Scientist: The target is a cell growth regulatory protein from Lactobacillaceae. Its site consists mostly of strands and neighboring loops, and the binder is a nanobody, numbered sequentially along its chain.

Target sequence: MTNYIPERQDIIWLDFDPSAGSEIEKRRPAVVISHSGYSKLTNLTLVCPITNAQNNRFKRDNYLIPVNDIGDITGFVNPLQVRTYDFKVRRAIKAAEMDDATFFKVLTFVRQIVD

Starting nanobody: QVQLQESGGGLVQPGGSLRLSCAASGFTVSKSPMNWVRQAPGEGREWVSSIRSKSGATYYADSVKGRFTIARDNVKNTLYLLMDSLKSDDTAVYYCARVRRLPGDEVIYEISWGQGTQVTVSS

Predicted structure:
Amino acid sequence: MTNYIPERQDIIWLDFDPSAGSEIEKRRPAVVISHSGYSKLTNLTLVCPITNAQNNRFKRDNYLIPVNDIGDITGFVNPLQVRTYDFKVRRAIKAAEMDDATFFKVLTFVRQIVD
Amino acid sequence: QVQLQESGGGLVQPGGSLRLSCAASGFTVSKSPMNWVRQAPGEGREWVSSIRSKSGATYYADSVKGRFTIARDNVKNTLYLLMDSLKSDDTAVYYCARVRRLPGDEVIYEISWGQGTQVTVSS
């Protein structure tokens, strides 16, 4: 049972295979860009995935923001791939908090999508 | 089969100390990043501490930094969390977790959890 409400700037583990057993879980990491008020109201969270740079399908990768060993997470934030998940269905777990400098870079790119 | 078994929880007064143990089987503790994660009643799971496999570097959530120490004993294949200066806010079920990055083109992590041990800080 969880009542975790994702907070902006959290790095979270998301369950993308809900048939997995409770003792062994496969999770994808993401950084939360929405605030907890939105999540409390909607049961949704907006996130940017943390991916491998080698799997980037875009030709340019200067927008990928590195995450180096924060809470055992290493990879790249893709701020161009904003996704929405029901965090209760995806059984979100807080893994770590992103540092302010890295998160500011993420948010700068995300804002450019809608501004 | 990966198995993790936590022990050492209990009831303590504020300011007290506990040492949690996590006995591991099916893998070598020193070759995997290891974590402590806690869950307070009615709340989500919160990361507490990590130890890196190769370097042995340790990391702590701000809420526990300076009070908790993660350690491992490679001979006993056991992970520890030494908790000092306990506060009522530390009351939770504490889980040992192994995090392993799966091979492949995508960033996917396998998390293996123990059953948890209850820590209650109460006067």

How are the variants compared?

Colleague: Each is set against the template, the best design so far. All structures and outcomes here are computed, with no measured affinities behind them.

Scientist: What does E110Y do in the binder's CDR3?

Colleague: It scores below the template. The glutamate rests against target I24, whereas the tyrosine variant cannot be placed reliably. A bulky ring may fit poorly where a flexible chain lies, but there are no dependable new contacts to confirm that.

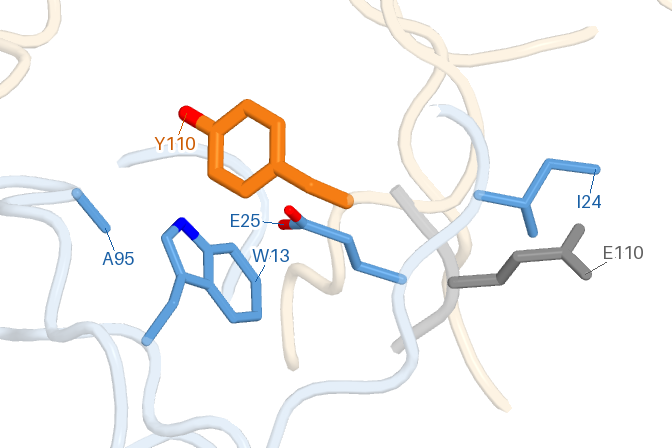
E110Y is laid onto the template's pose, with the old side chain gray, the new one orange, and target W13, I24, E25 and A95 blue. Only one of the repeated predictions is pictured each time, with dashes for its possible hydrogen bonds; a bond that most other predictions lack is treated as absent in the text.

Scientist: And V107L, in the same loop?

Colleague: It scores about level with the template. Valine sits against target P29, T51 and N52. Leucine keeps these and reaches target I50, while binder W47 loses target A95. The extra carbon seems to fit without a net benefit, so valine stays.

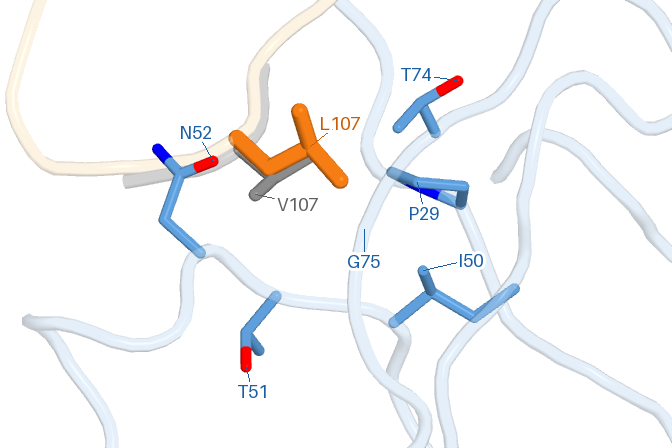
V107L is shown with target P29, I50, T51 and N52.

Scientist: How does I111R fare, further along CDR3?

Colleague: The predicted effect is negative. Isoleucine lies against target W13 and R27, and its backbone hydrogen-bonds to that of target E25. The arginine variant's pose is uncertain. Plausibly, a positive charge beside target R27 is a poor substitute for nonpolar packing.

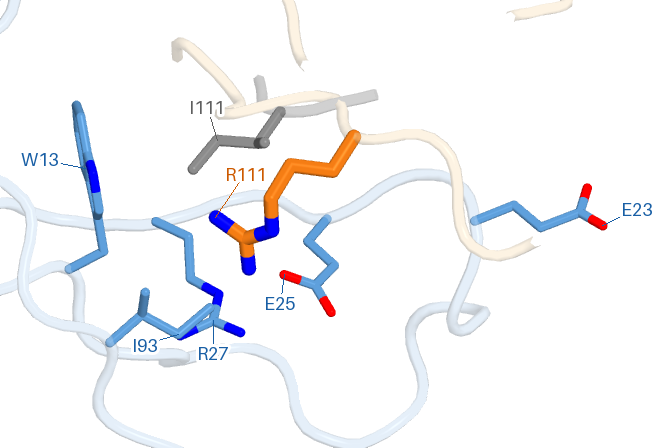
I111R is overlaid on the template's pose near target W13, E25 and R27.

Scientist: What about Y59N in CDR2?

Colleague: Predicted binding is essentially unchanged, and the template stands. Tyrosine only grazes target D69, and asparagine has no lasting contact, so there seems little to lose in this pose. Elsewhere, binder V107 gains target I50, binder W47 leaves target A95, and binder D62 is no longer near the like charge of target E97.

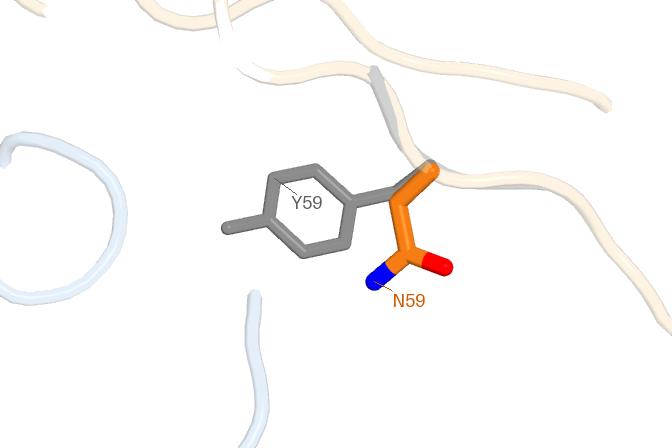
Y59N is shown with the old binder laid onto the new pose and no target residue close enough to draw.

Scientist: What happens with V107P in CDR3?

Colleague: It is favored by the calculation and becomes the template. Proline touches the same target residues as valine, P29, T51 and N52, but the pose shifts. Binder P33, E46 and W47 gain packing with target W13, N3 and Y4, respectively, while binder R45, W47 and R52 lose theirs with target I93, A95 and D69. Proline restricts the backbone, and since the larger leucine makes no difference, loop shape is a likelier explanation than added surface.

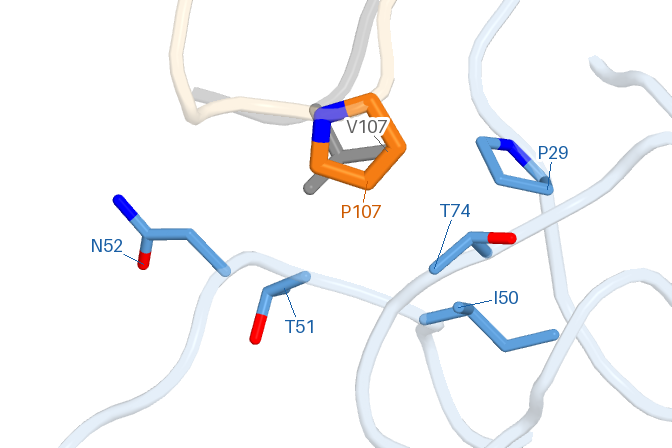
V107P appears among target P29, I50, T51 and N52.

Scientist: How does K54G in CDR2 compare?

Colleague: It is a poorer predicted binder. Lysine lies against target D69 and forms a salt bridge with it, while glycine holds no steady contact. Binder R52 also loses target D69 and G71. Gains in CDR3 apparently fail to compensate, and glycine may also loosen CDR2.

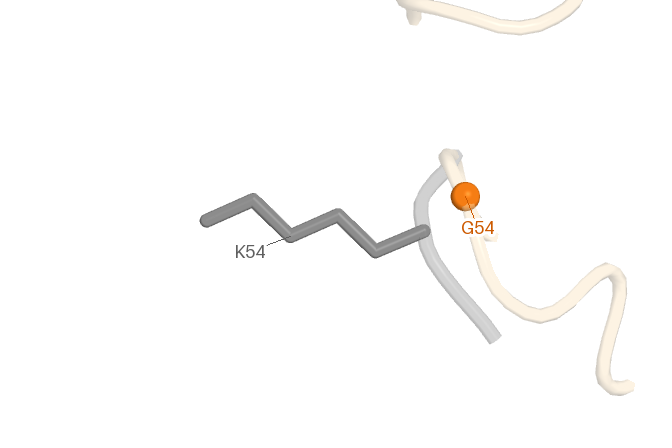
K54G is shown with the old binder laid onto the new pose, without target residues in drawing range.

Scientist: And I108S in CDR3?

Colleague: It scores far below the template. Isoleucine nestles against target K26 and R28, and with serine the complex has no trustworthy arrangement. Lysine and arginine have long hydrocarbon stems beneath their charges, which a branched nonpolar side chain probably covers much better than a small polar one.

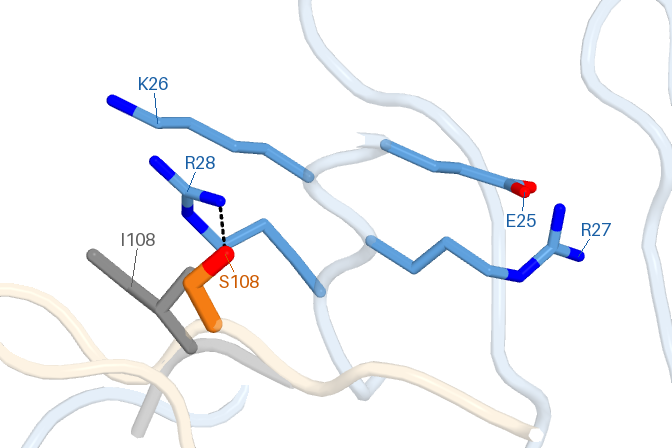
I108S is drawn beside target E25, K26, R27 and R28.

Scientist: What comes of R52S in CDR2?

Colleague: It is predicted to boost binding greatly, so the template now carries R52S/V107P. Arginine hydrogen-bonds to the backbone of target D69 and touches G71. Serine merely brushes target D72, while binder E46 gains a hydrogen bond to the backbone of target N3. These contacts alone hardly explain so large a gain. One inference is that a long, positive side chain here hinders the seating of the rest of the nanobody.

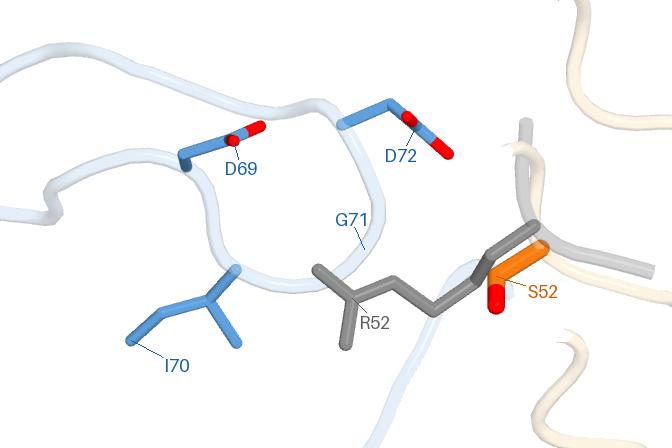
R52S is shown with target D69, I70, G71 and D72.

Scientist: How about E106Y in CDR3?

Colleague: The calculation strongly disfavors it. Glutamate makes a salt bridge with target R28 and hydrogen bonds with target N52 and N55. The tyrosine variant yields no reliable pose, presumably because a large neutral ring cannot replace a carboxylate in that polar cluster.

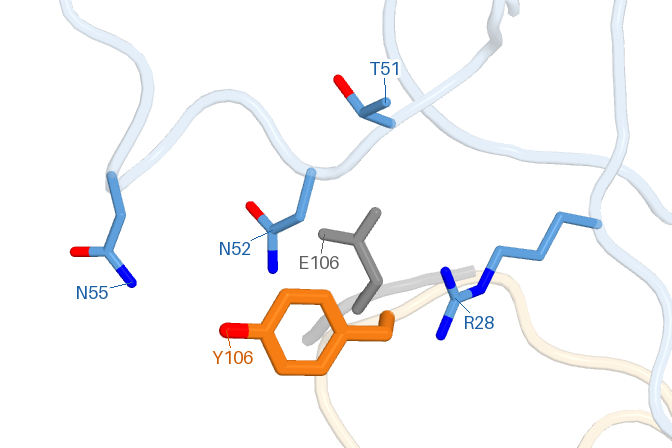
E106Y appears with target R28, T51, N52 and N55.

Scientist: And R101H, earlier in that loop?

Colleague: The predicted effect is strongly negative. Arginine donates a hydrogen bond to the backbone of target T74. Histidine is shorter and mostly neutral, so it may not reach, though the variant's placement is too uncertain to tell.

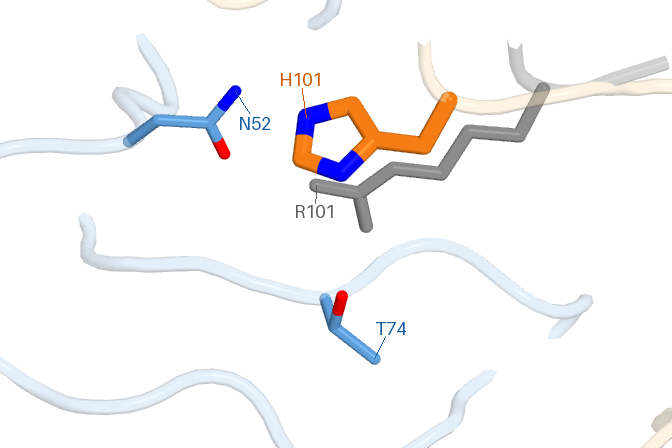
R101H is drawn near target N52 and T74.

Scientist: What does Y109F do in CDR3?

Colleague: It is a much poorer predicted binder. Phenylalanine retains the packing against target W13 and P29 and the backbone pairing with target R27. It loses tyrosine's hydrogen bond to the backbone of target D72 and its contact with I73. Binder R101 and E46 also lose their hydrogen bonds to target T74 and N3. Only a hydroxyl is removed, which suggests that this group helps position the wider interface.

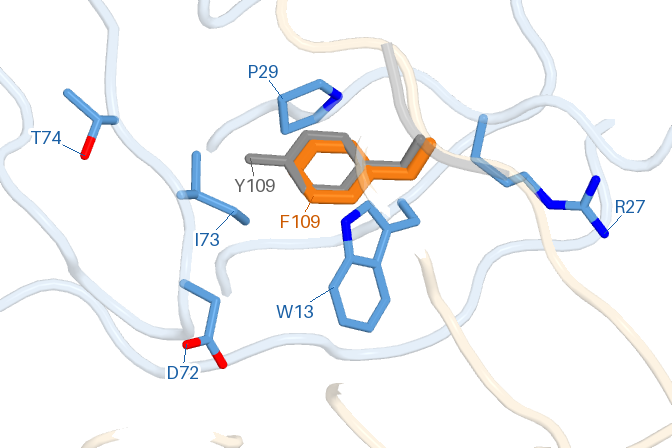
Y109F is shown among target W13, R27, P29, D72 and I73.

Scientist: What about S50D in CDR2?

Colleague: It is predicted to diminish binding sharply. Serine hydrogen-bonds to the backbone of target K94, and no convincing pose emerges with aspartate. A carboxylate is larger, costly to bury and unable to donate a hydrogen bond, any of which could matter so close to a target strand.

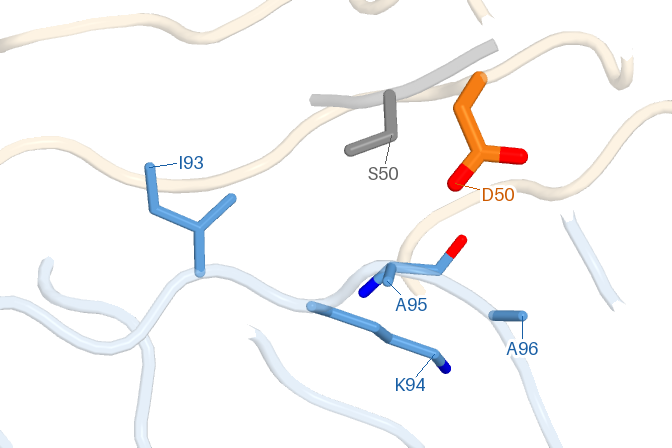
S50D appears alongside target I93, K94, A95 and A96.

Scientist: How does Y109P in CDR3 fare?

Colleague: This variant scores far below the template, and its pose is unresolved. Proline lacks the aromatic ring that meets target W13, P29 and I73, and the hydroxyl that reaches target D72. It also has no amide hydrogen, which may disrupt the backbone pairing with target R27.

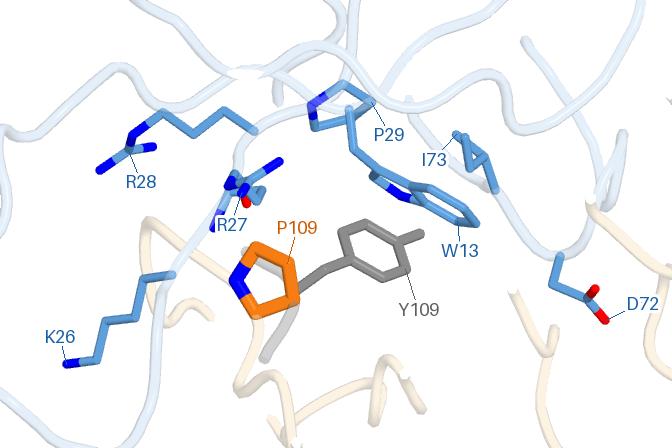
Y109P is laid onto the template's pose near target W13, R27, P29, D72 and I73.

Scientist: And S52K in CDR2?

Colleague: It is heavily disfavored by the calculation. Where serine only skims target D72, lysine forms salt bridges with both D69 and D72. But the pose shifts: binder P33 loses target W13, binder E46 loses target N3, and binder D62 approaches the like charge of target E97. With both lysine and arginine well behind serine, a long positive residue here seems to buy local contacts at the expense of overall fit.

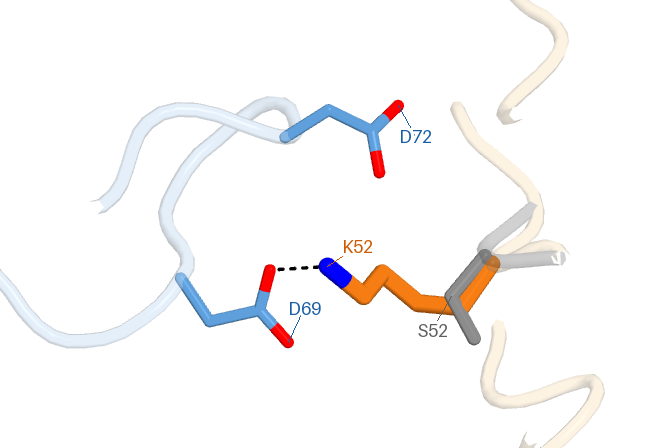
S52K is shown with target D69 and D72, the old binder laid onto the new pose.

Scientist: What is the effect of E106D in CDR3?

Colleague: The predicted effect is roughly neutral, so the mutation is not carried forward. Aspartate keeps the salt bridge with target R28 and the hydrogen bond with N55, losing the one with N52. Taken with E106Y, this suggests that the charge matters more than the exact reach.

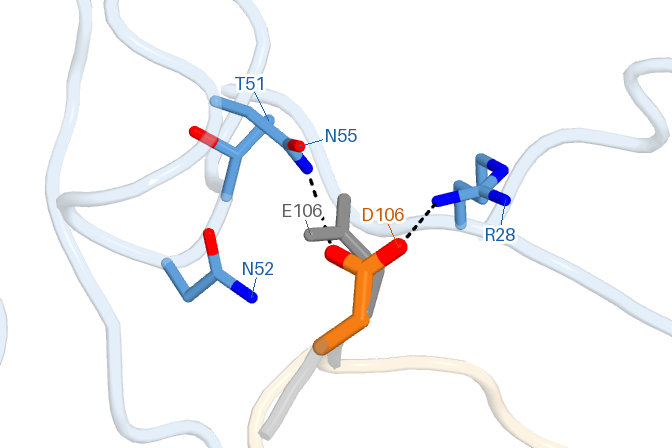
E106D is drawn with target R28, T51, N52 and N55.

Scientist: What does Y59N in CDR2 do on the present template?

Colleague: Here it is predicted to diminish binding. Tyrosine now lies along target K94, A95, A96 and E97. Asparagine keeps only K94, and a new contact between binder E43 and target M1 apparently does not make up for it. The same mutation is neutral in the starting design, probably because the ring has almost nothing to rest on there.

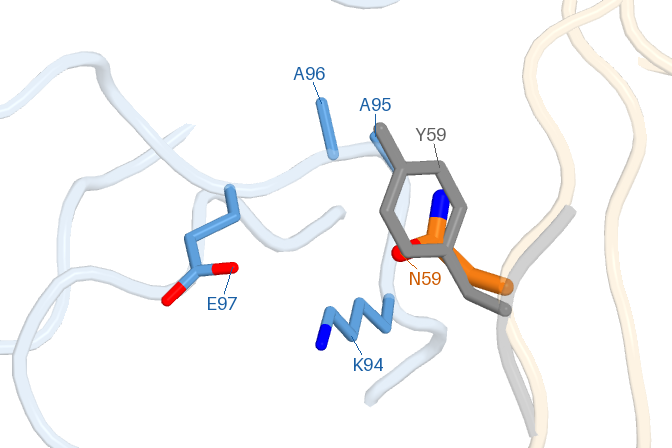
Y59N appears beside target K94, A95, A96 and E97.

Scientist: Which design ranks highest overall?

Colleague: The R52S/V107P variant, which scores far above the start. Its interface is predicted with moderate confidence.

Its sequence: QVQLQESGGGLVQPGGSLRLSCAASGFTVSKSPMNWVRQAPGEGREWVSSISSKSGATYYADSVKGRFTIARDNVKNTLYLLMDSLKSDDTAVYYCARVRRLPGDEPIYEISWGQGTQVTVSS

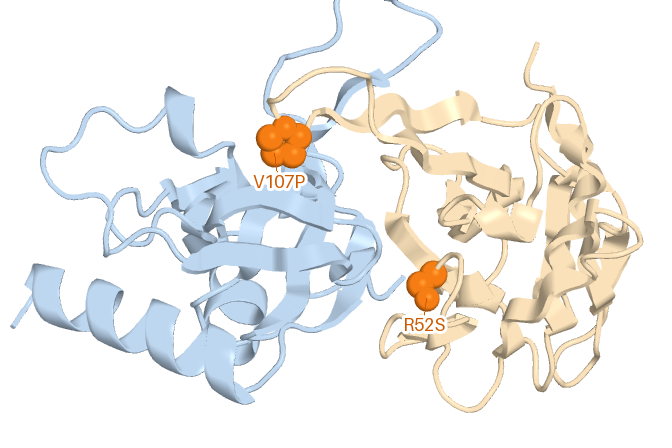
The whole final complex is shown with the target pale blue, the binder pale orange and the side chains of R52S/V107P as orange spheres.

Scientist: So what does this target want from a binder?

Colleague: The predictions favor a CDR3 that pairs its backbone with the target strand at E25 and R27. Binder Y109 needs both ring and hydroxyl, flanked by nonpolar I108 and I111. They also favor an acid at binder 106 facing target R28, arginine at 101 reaching target T74, proline at 107, and glutamate over tyrosine at 110.

In CDR2, they favor small serines at 50 and 52, lysine over glycine at 54, and tyrosine at 59 once it lies along target K94 to E97. They disfavor charge at binder 50 or 111, tyrosine at 106, a small polar residue at 108, and long positive side chains at 52, even when those make salt bridges.